The target is a phage head-tail joining protein domain-containing protein from Planctomycetota.

Target sequence (possibly a single domain): MADLLEQAASWLGRMRNAHLARAVTYQRGGQSVDLSATLGSTDYQVADESGLTVQAVATDFLIAADRLVLDGIRTLPRPGDRIRLADGERVKVYEVLDLAGGGHFRPSDPYGQTLRIHTKQVDEES

Starting nanobody binder, numbered sequentially along the chain: EVQLVESGGGLVQAGGSLRLSCVASGITSSLYYMAWYRQPPGNERDWVATIMGDLTDYADSVKGRFTVSRDNAKNTLYLQMNSLEPEDTATYYCWDYDRGIWGQGTLVTVSS

All structures and binding changes here are computed predictions, not measurements.

The first variant combined Tyr33Trp in the binder's CDR1 loop with Asp57Thr in CDR2, and the predicted interaction weakened. Tyr33 had rested against the target's Pro107 and hydrogen-bonded to its backbone at Tyr111 and Gly112, while Asp57 had formed a salt bridge with the target's Arg78. The variant could not be placed reliably, so either the bulkier ring or the lost charge may have been responsible. The starting design remained the baseline.

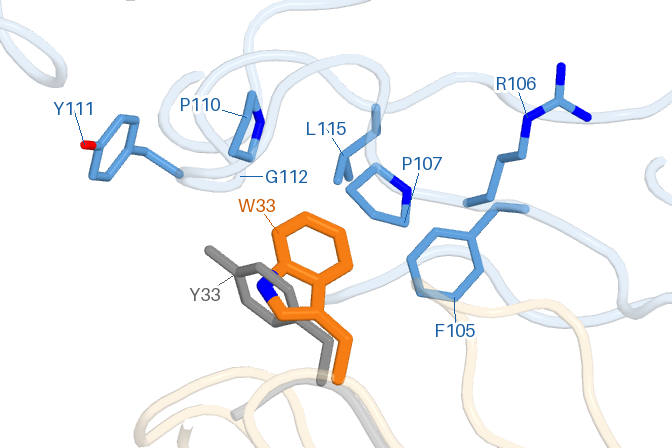
Tyr33Trp near the target's Pro107, Tyr111 and Gly112, with the old side chain in gray, the new one in orange and target residues in blue. Only one of the repeated predictions is pictured each time, with dashes for its possible hydrogen bonds; some don't hold up in repeat predictions, and the text doesn't count them.

With Tyr33Phe and the CDR3 mutation Asp98Leu in the binder, predicted affinity was higher. Phe33 kept the packing on the target's Pro107, Tyr111 and Gly112 without the hydrogen bonds, and Leu98 settled against Pro107, which the aspartate had only grazed. Nonpolar side chains probably suit this proline ring, though neither mutation can be credited alone. Both entered the baseline.

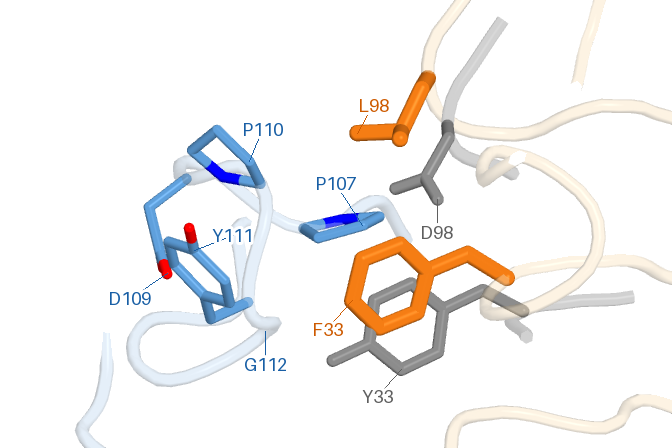
Tyr33Phe and Asp98Leu beside the target's Pro107, Pro110, Tyr111 and Gly112.

In the model, Thr50Phe in CDR2 together with Tyr97Gln in CDR3 appeared to compromise binding severely. Phe50 met the same target residues as the threonine, Leu76 and Phe105. Gln97 gave up the tyrosine's packing on the target's Phe105 and Pro107 for contact with Arg106 and a hydrogen bond to the Phe105 backbone. Crowding at 50 or lost hydrophobic contact at 97 could explain the drop.

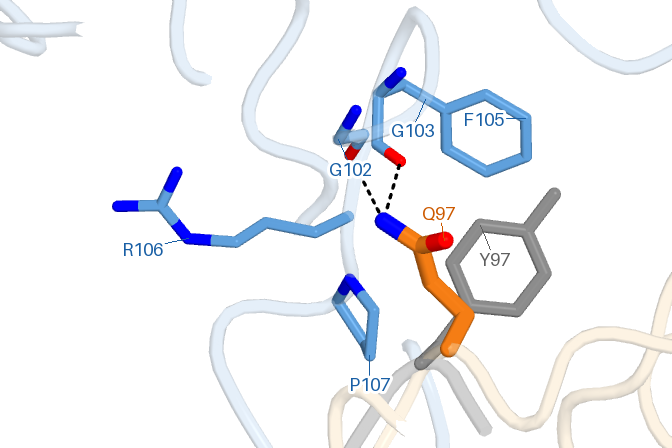
Tyr97Gln with the target's Phe105, Arg106 and Pro107.

Once Phe33Tyr and the CDR2 mutation Met52Asp were introduced, the modelled interaction weakened sharply. Phe33 had lain on the target loop around Pro107, and Met52 on the target's Leu76. No trustworthy complex emerged for the variant, but a charge beside that leucine is a plausible cost, and the restored hydroxyl may have added to it.

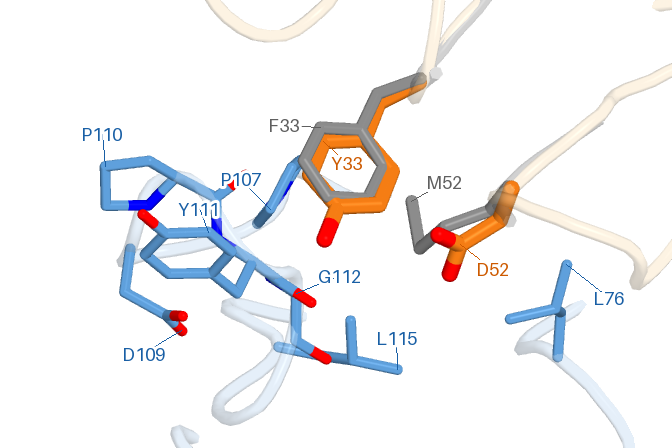
Phe33Tyr and Met52Asp laid onto the baseline's pose, near the target's Leu76, Pro107 and Leu115.

With Phe33Leu alone, expected affinity was essentially unchanged. Leucine kept the target's Pro107 and traded Tyr111 and Gly112 for Phe105. Elsewhere, the binder's Asp57 gained a hydrogen bond to the target's Thr75, and Leu98 reached the target's Pro110. Gains and losses seem to have balanced, and the baseline kept Phe33.

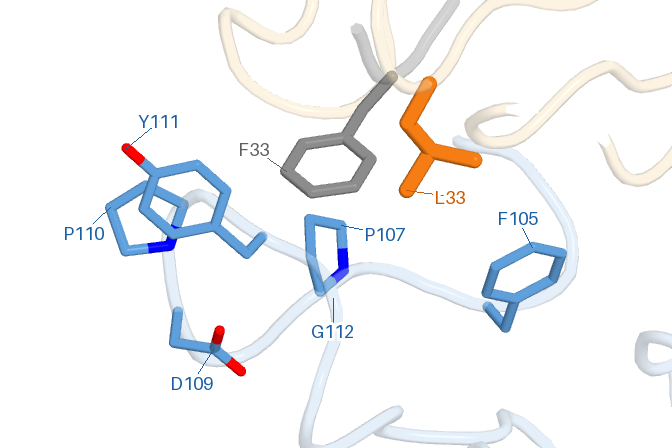
Phe33Leu among the target's Phe105, Pro107, Tyr111 and Gly112.

Asp57Gln paired with Trp95Asn in CDR3 appeared neutral in the predictions. Gln57 replaced the salt bridge to the target's Arg78 with hydrogen bonds to Thr75 and the Leu76 backbone, and the backbone of the binder's Tyr58 bonded to Arg78. Trp95 had only brushed the target's Gly102, and Asn95 found no lasting partner. The mutations may have been individually harmless or may have cancelled out, and neither was kept.

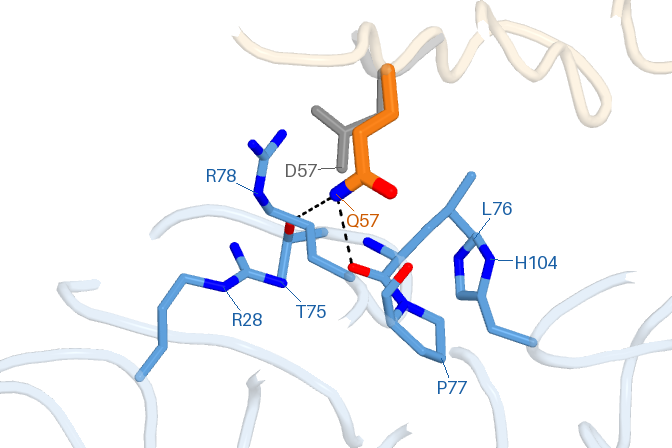
Asp57Gln beside the target's Thr75, Leu76 and Arg78.

After Tyr97Phe, the predicted interaction stayed much as it was. The ring still sat on the target's Phe105 and Pro107 and now touched Arg106, while the binder's framework residue Tyr37 gained a hydrogen bond to the target's His104. The hydroxyl at 97 looked dispensable, but the baseline did not change.

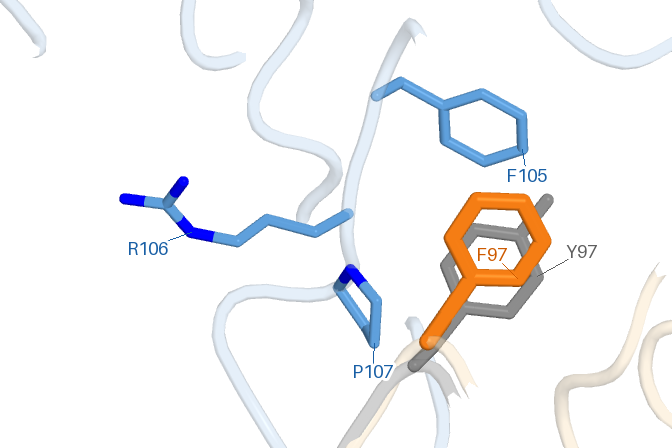
Tyr97Phe against the target's Phe105, Arg106 and Pro107.

Once Tyr97Leu was in the sequence, computed affinity was higher. Leucine retained the packing on the target's Phe105 and Pro107. Around it, the binder's Tyr37, Trp95 and Leu98 picked up contacts with the target's His104, Gly103 and Pro110, respectively. A more compact hydrophobic side chain that still reached Phe105 may have let its neighbors sit closer. Leu97 joined the baseline.

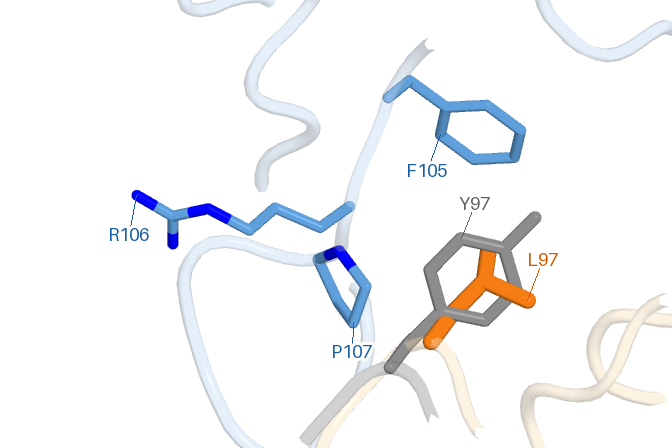
Tyr97Leu against the target's Phe105, Arg106 and Pro107.

According to the model, Met52Asp by itself appeared to damage binding badly. Methionine had packed against the target's Leu76 and Leu115, and the variant had no dependable pose to inspect. A short, charged aspartate would presumably cover these leucines poorly and shed water with no polar partner in return. This mutation may also have been enough to sink its earlier pairing with Phe33Tyr.

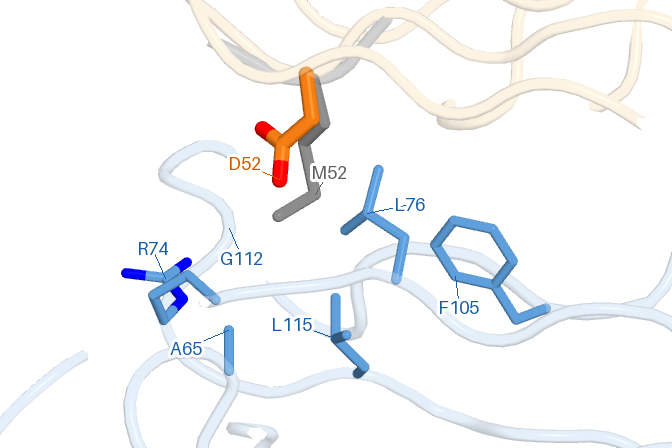
Met52Asp laid onto the baseline's pose, near the target's Leu76, Phe105 and Leu115.

When Trp95Gly was introduced, the predicted interaction strengthened. Tryptophan had leaned on the target's Gly102 and Gly103, whereas glycine made no consistent contact. Instead, the binder's framework engaged: Tyr37 packed against the target's Gly103 and hydrogen-bonded to the His104 backbone, and Arg45 bonded to the target's backbone at Gly101.

Removing the large ring probably let this glycine-rich loop approach the framework. That apparently outweighed the contacts lost between the binder's Leu97 and the target's Pro107, and between the binder's Trp102 and the target's Gly101. Gly95 was carried forward.

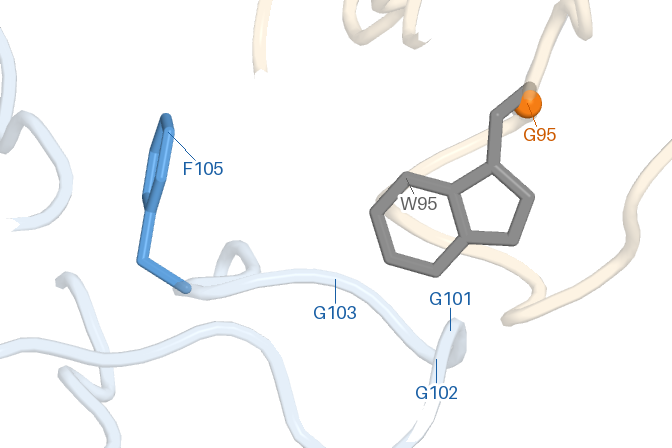
Trp95Gly next to the target's Gly101, Gly102 and Gly103.

With Asp57Gln on its own, modelled affinity was lower. Glutamine again hydrogen-bonded to the target's Thr75 and Leu76 backbone and lay against Leu76 and Arg78, but the salt bridge to Arg78 was gone. The charge pair seems to have been worth more than these neutral contacts. In the earlier pairing, trimming Trp95 may have masked the cost.

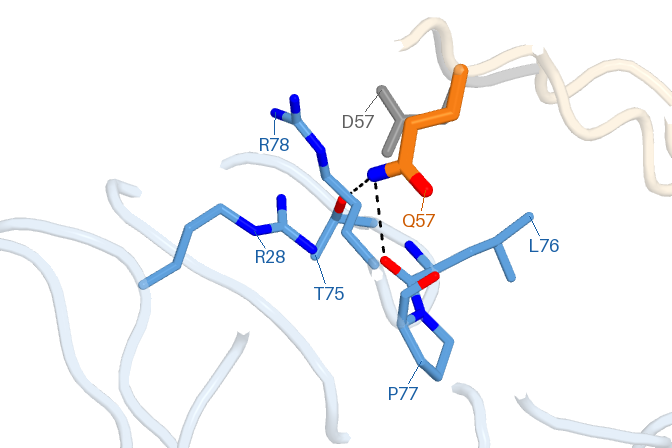
Asp57Gln with the target's Thr75, Leu76 and Arg78.

The calculations suggested that Leu98Ile compromised binding. Leucine had spanned the target's Pro107 and Pro110, while isoleucine held only Pro107. The two are similarly hydrophobic, so shape is the likely cause: isoleucine branches nearer the backbone and carries less bulk at its tip.

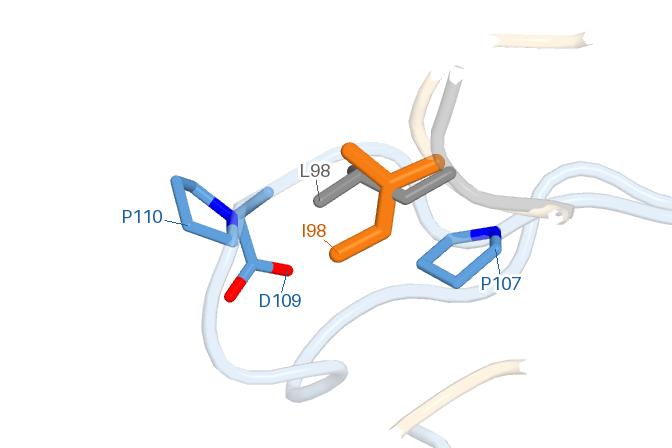
Leu98Ile beside the target's Pro107, Asp109 and Pro110.

Once Phe33Tyr and the CDR2 mutation Leu55Asn went in together, the computed interaction weakened greatly. Tyr33 hydrogen-bonded to the target's Gly112 backbone but lost the phenylalanine's contact with Pro110. Leu55 had packed against the target's Arg74 and Leu76, and asparagine merely skimmed Arg74. Both sites lost packing, so this variant could not separate their effects.

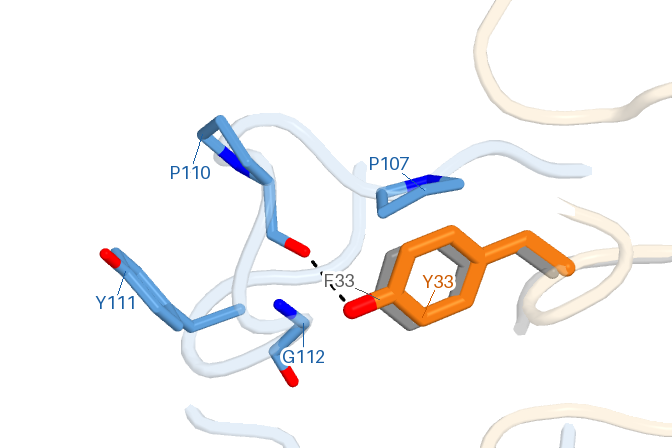
Phe33Tyr near the target's Pro107, Pro110 and Gly112.

With Phe33Tyr and Thr50Met in the sequence, predicted affinity was far lower. Tyr33 again lost the packing on the target's Pro110, this time hydrogen-bonding to the backbone at both Pro110 and Gly112. Met50 touched the target's Leu76 and Phe105, just as threonine had. The hydroxyl may have displaced the ring, or methionine may have been too large for its site.

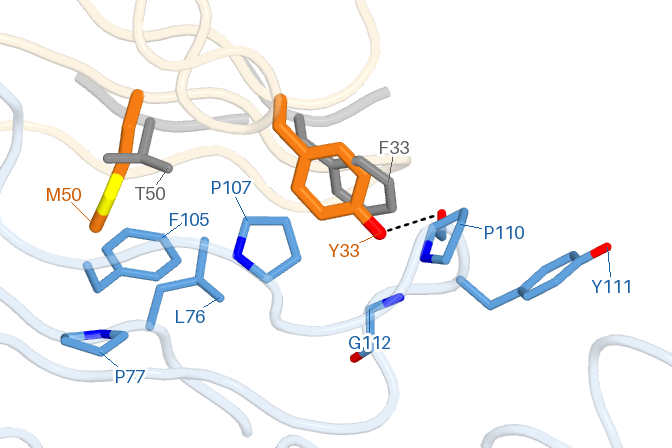
Phe33Tyr and Thr50Met with the target's Leu76, Phe105, Pro110 and Gly112.

In the model, Leu98Phe appeared to be neutral. The ring covered the target's Pro107 and Pro110 as leucine had and added Asp109, while the binder's Trp102 lost touch with the target's Gly103. Reaching both prolines seemed to be what counted, with no reward for extra size, and Leu98 stayed.

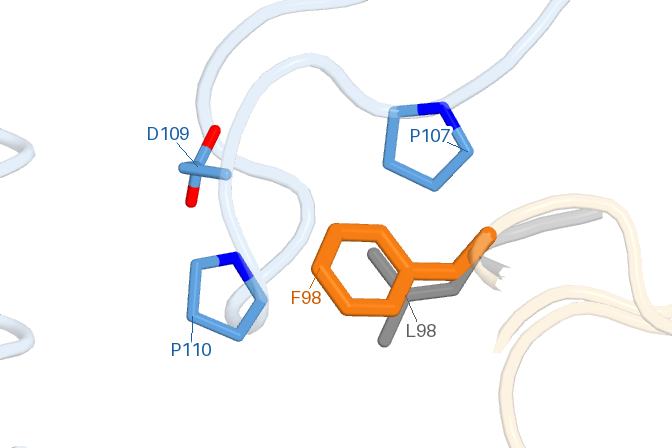
Leu98Phe beside the target's Pro107, Asp109 and Pro110.

After Met52Phe, the predicted interaction weakened. Phenylalanine kept the target's Leu76 and Leu115 and extended to Gly112, but the binder's Phe33 came away from the target's Pro110. The rigid ring may have nudged Phe33 aside where a flexible methionine could adapt.

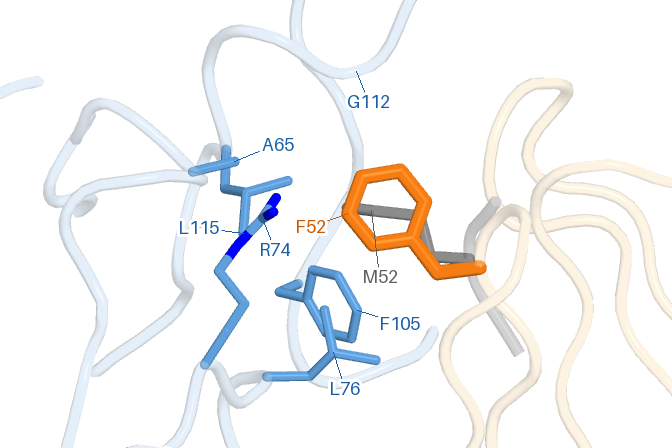
Met52Phe among the target's Leu76, Gly112 and Leu115.

With Leu55Asp, expected affinity was about the same, and the baseline kept leucine. Packing against the target's Arg74 and Leu76 dwindled to glancing contact, so it may contribute little, or attraction to the arginine may have compensated. This tolerance hints that Phe33Tyr did much of the harm when paired with Leu55Asn, although asparagine was never tested alone.

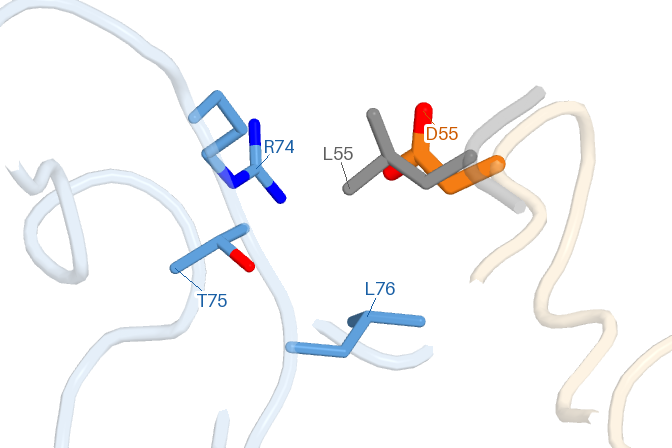
Leu55Asp near the target's Arg74, Thr75 and Leu76.

By the model's account, Leu97Val appeared to undermine binding severely. Valine touched the target's Arg106 instead of Phe105, and the binder's Phe33, Met52 and Trp102 lost their respective contacts with the target's Pro110, Leu115 and Gly103. Valine was probably too short to reach Phe105, and the wider interface seems to have loosened as a result.

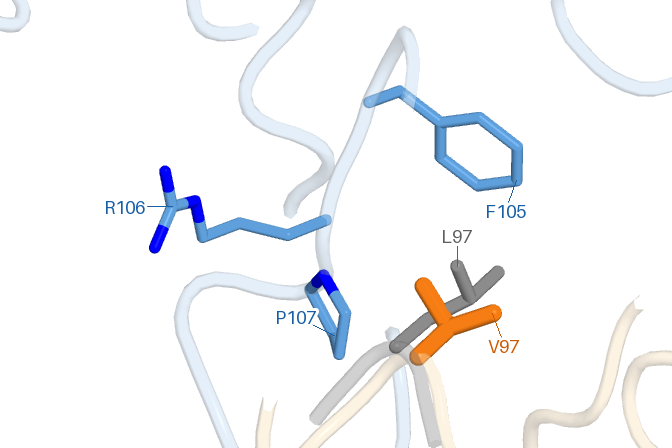
Leu97Val with the target's Phe105, Arg106 and Pro107.

The best design overall carried Tyr33Phe, Trp95Gly, Tyr97Leu and Asp98Leu, and was predicted to bind far better than the starting nanobody, with a confidently modelled interface.

Final sequence: EVQLVESGGGLVQAGGSLRLSCVASGITSSLYFMAWYRQPPGNERDWVATIMGDLTDYADSVKGRFTVSRDNAKNTLYLQMNSLEPEDTATYYCGDLLRGIWGQGTLVTVSS

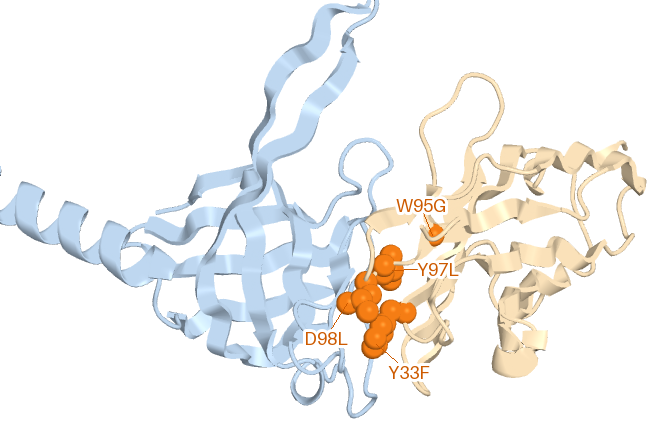
The whole final complex, with the target in pale blue, the binder in pale orange and the side chains that differ from the start as orange spheres.

Against this target, the predictions favor well-fitted hydrophobic side chains over its Phe105, Pro107 and Pro110. In the binder, that means leucine at 97, leucine or phenylalanine at 98, and phenylalanine or leucine at 33. They also favor a flexible methionine at 52 against the target's Leu76 and Leu115, and aspartate at 57, which joins the binder's Asp60 in pairing with the target's Arg78. Glycine is preferred at 95, apparently giving the binder's Tyr37 and Arg45 access to the target's backbone from Gly101 to His104. Position 55 looks more forgiving.

The predictions argue against aspartate or phenylalanine at 52, valine at 97, isoleucine at 98, and giving up the charge at 57. Larger residues at 50, glutamine at 97 and tyrosine or tryptophan at 33 are also suspect, though those mutations were only tried alongside others.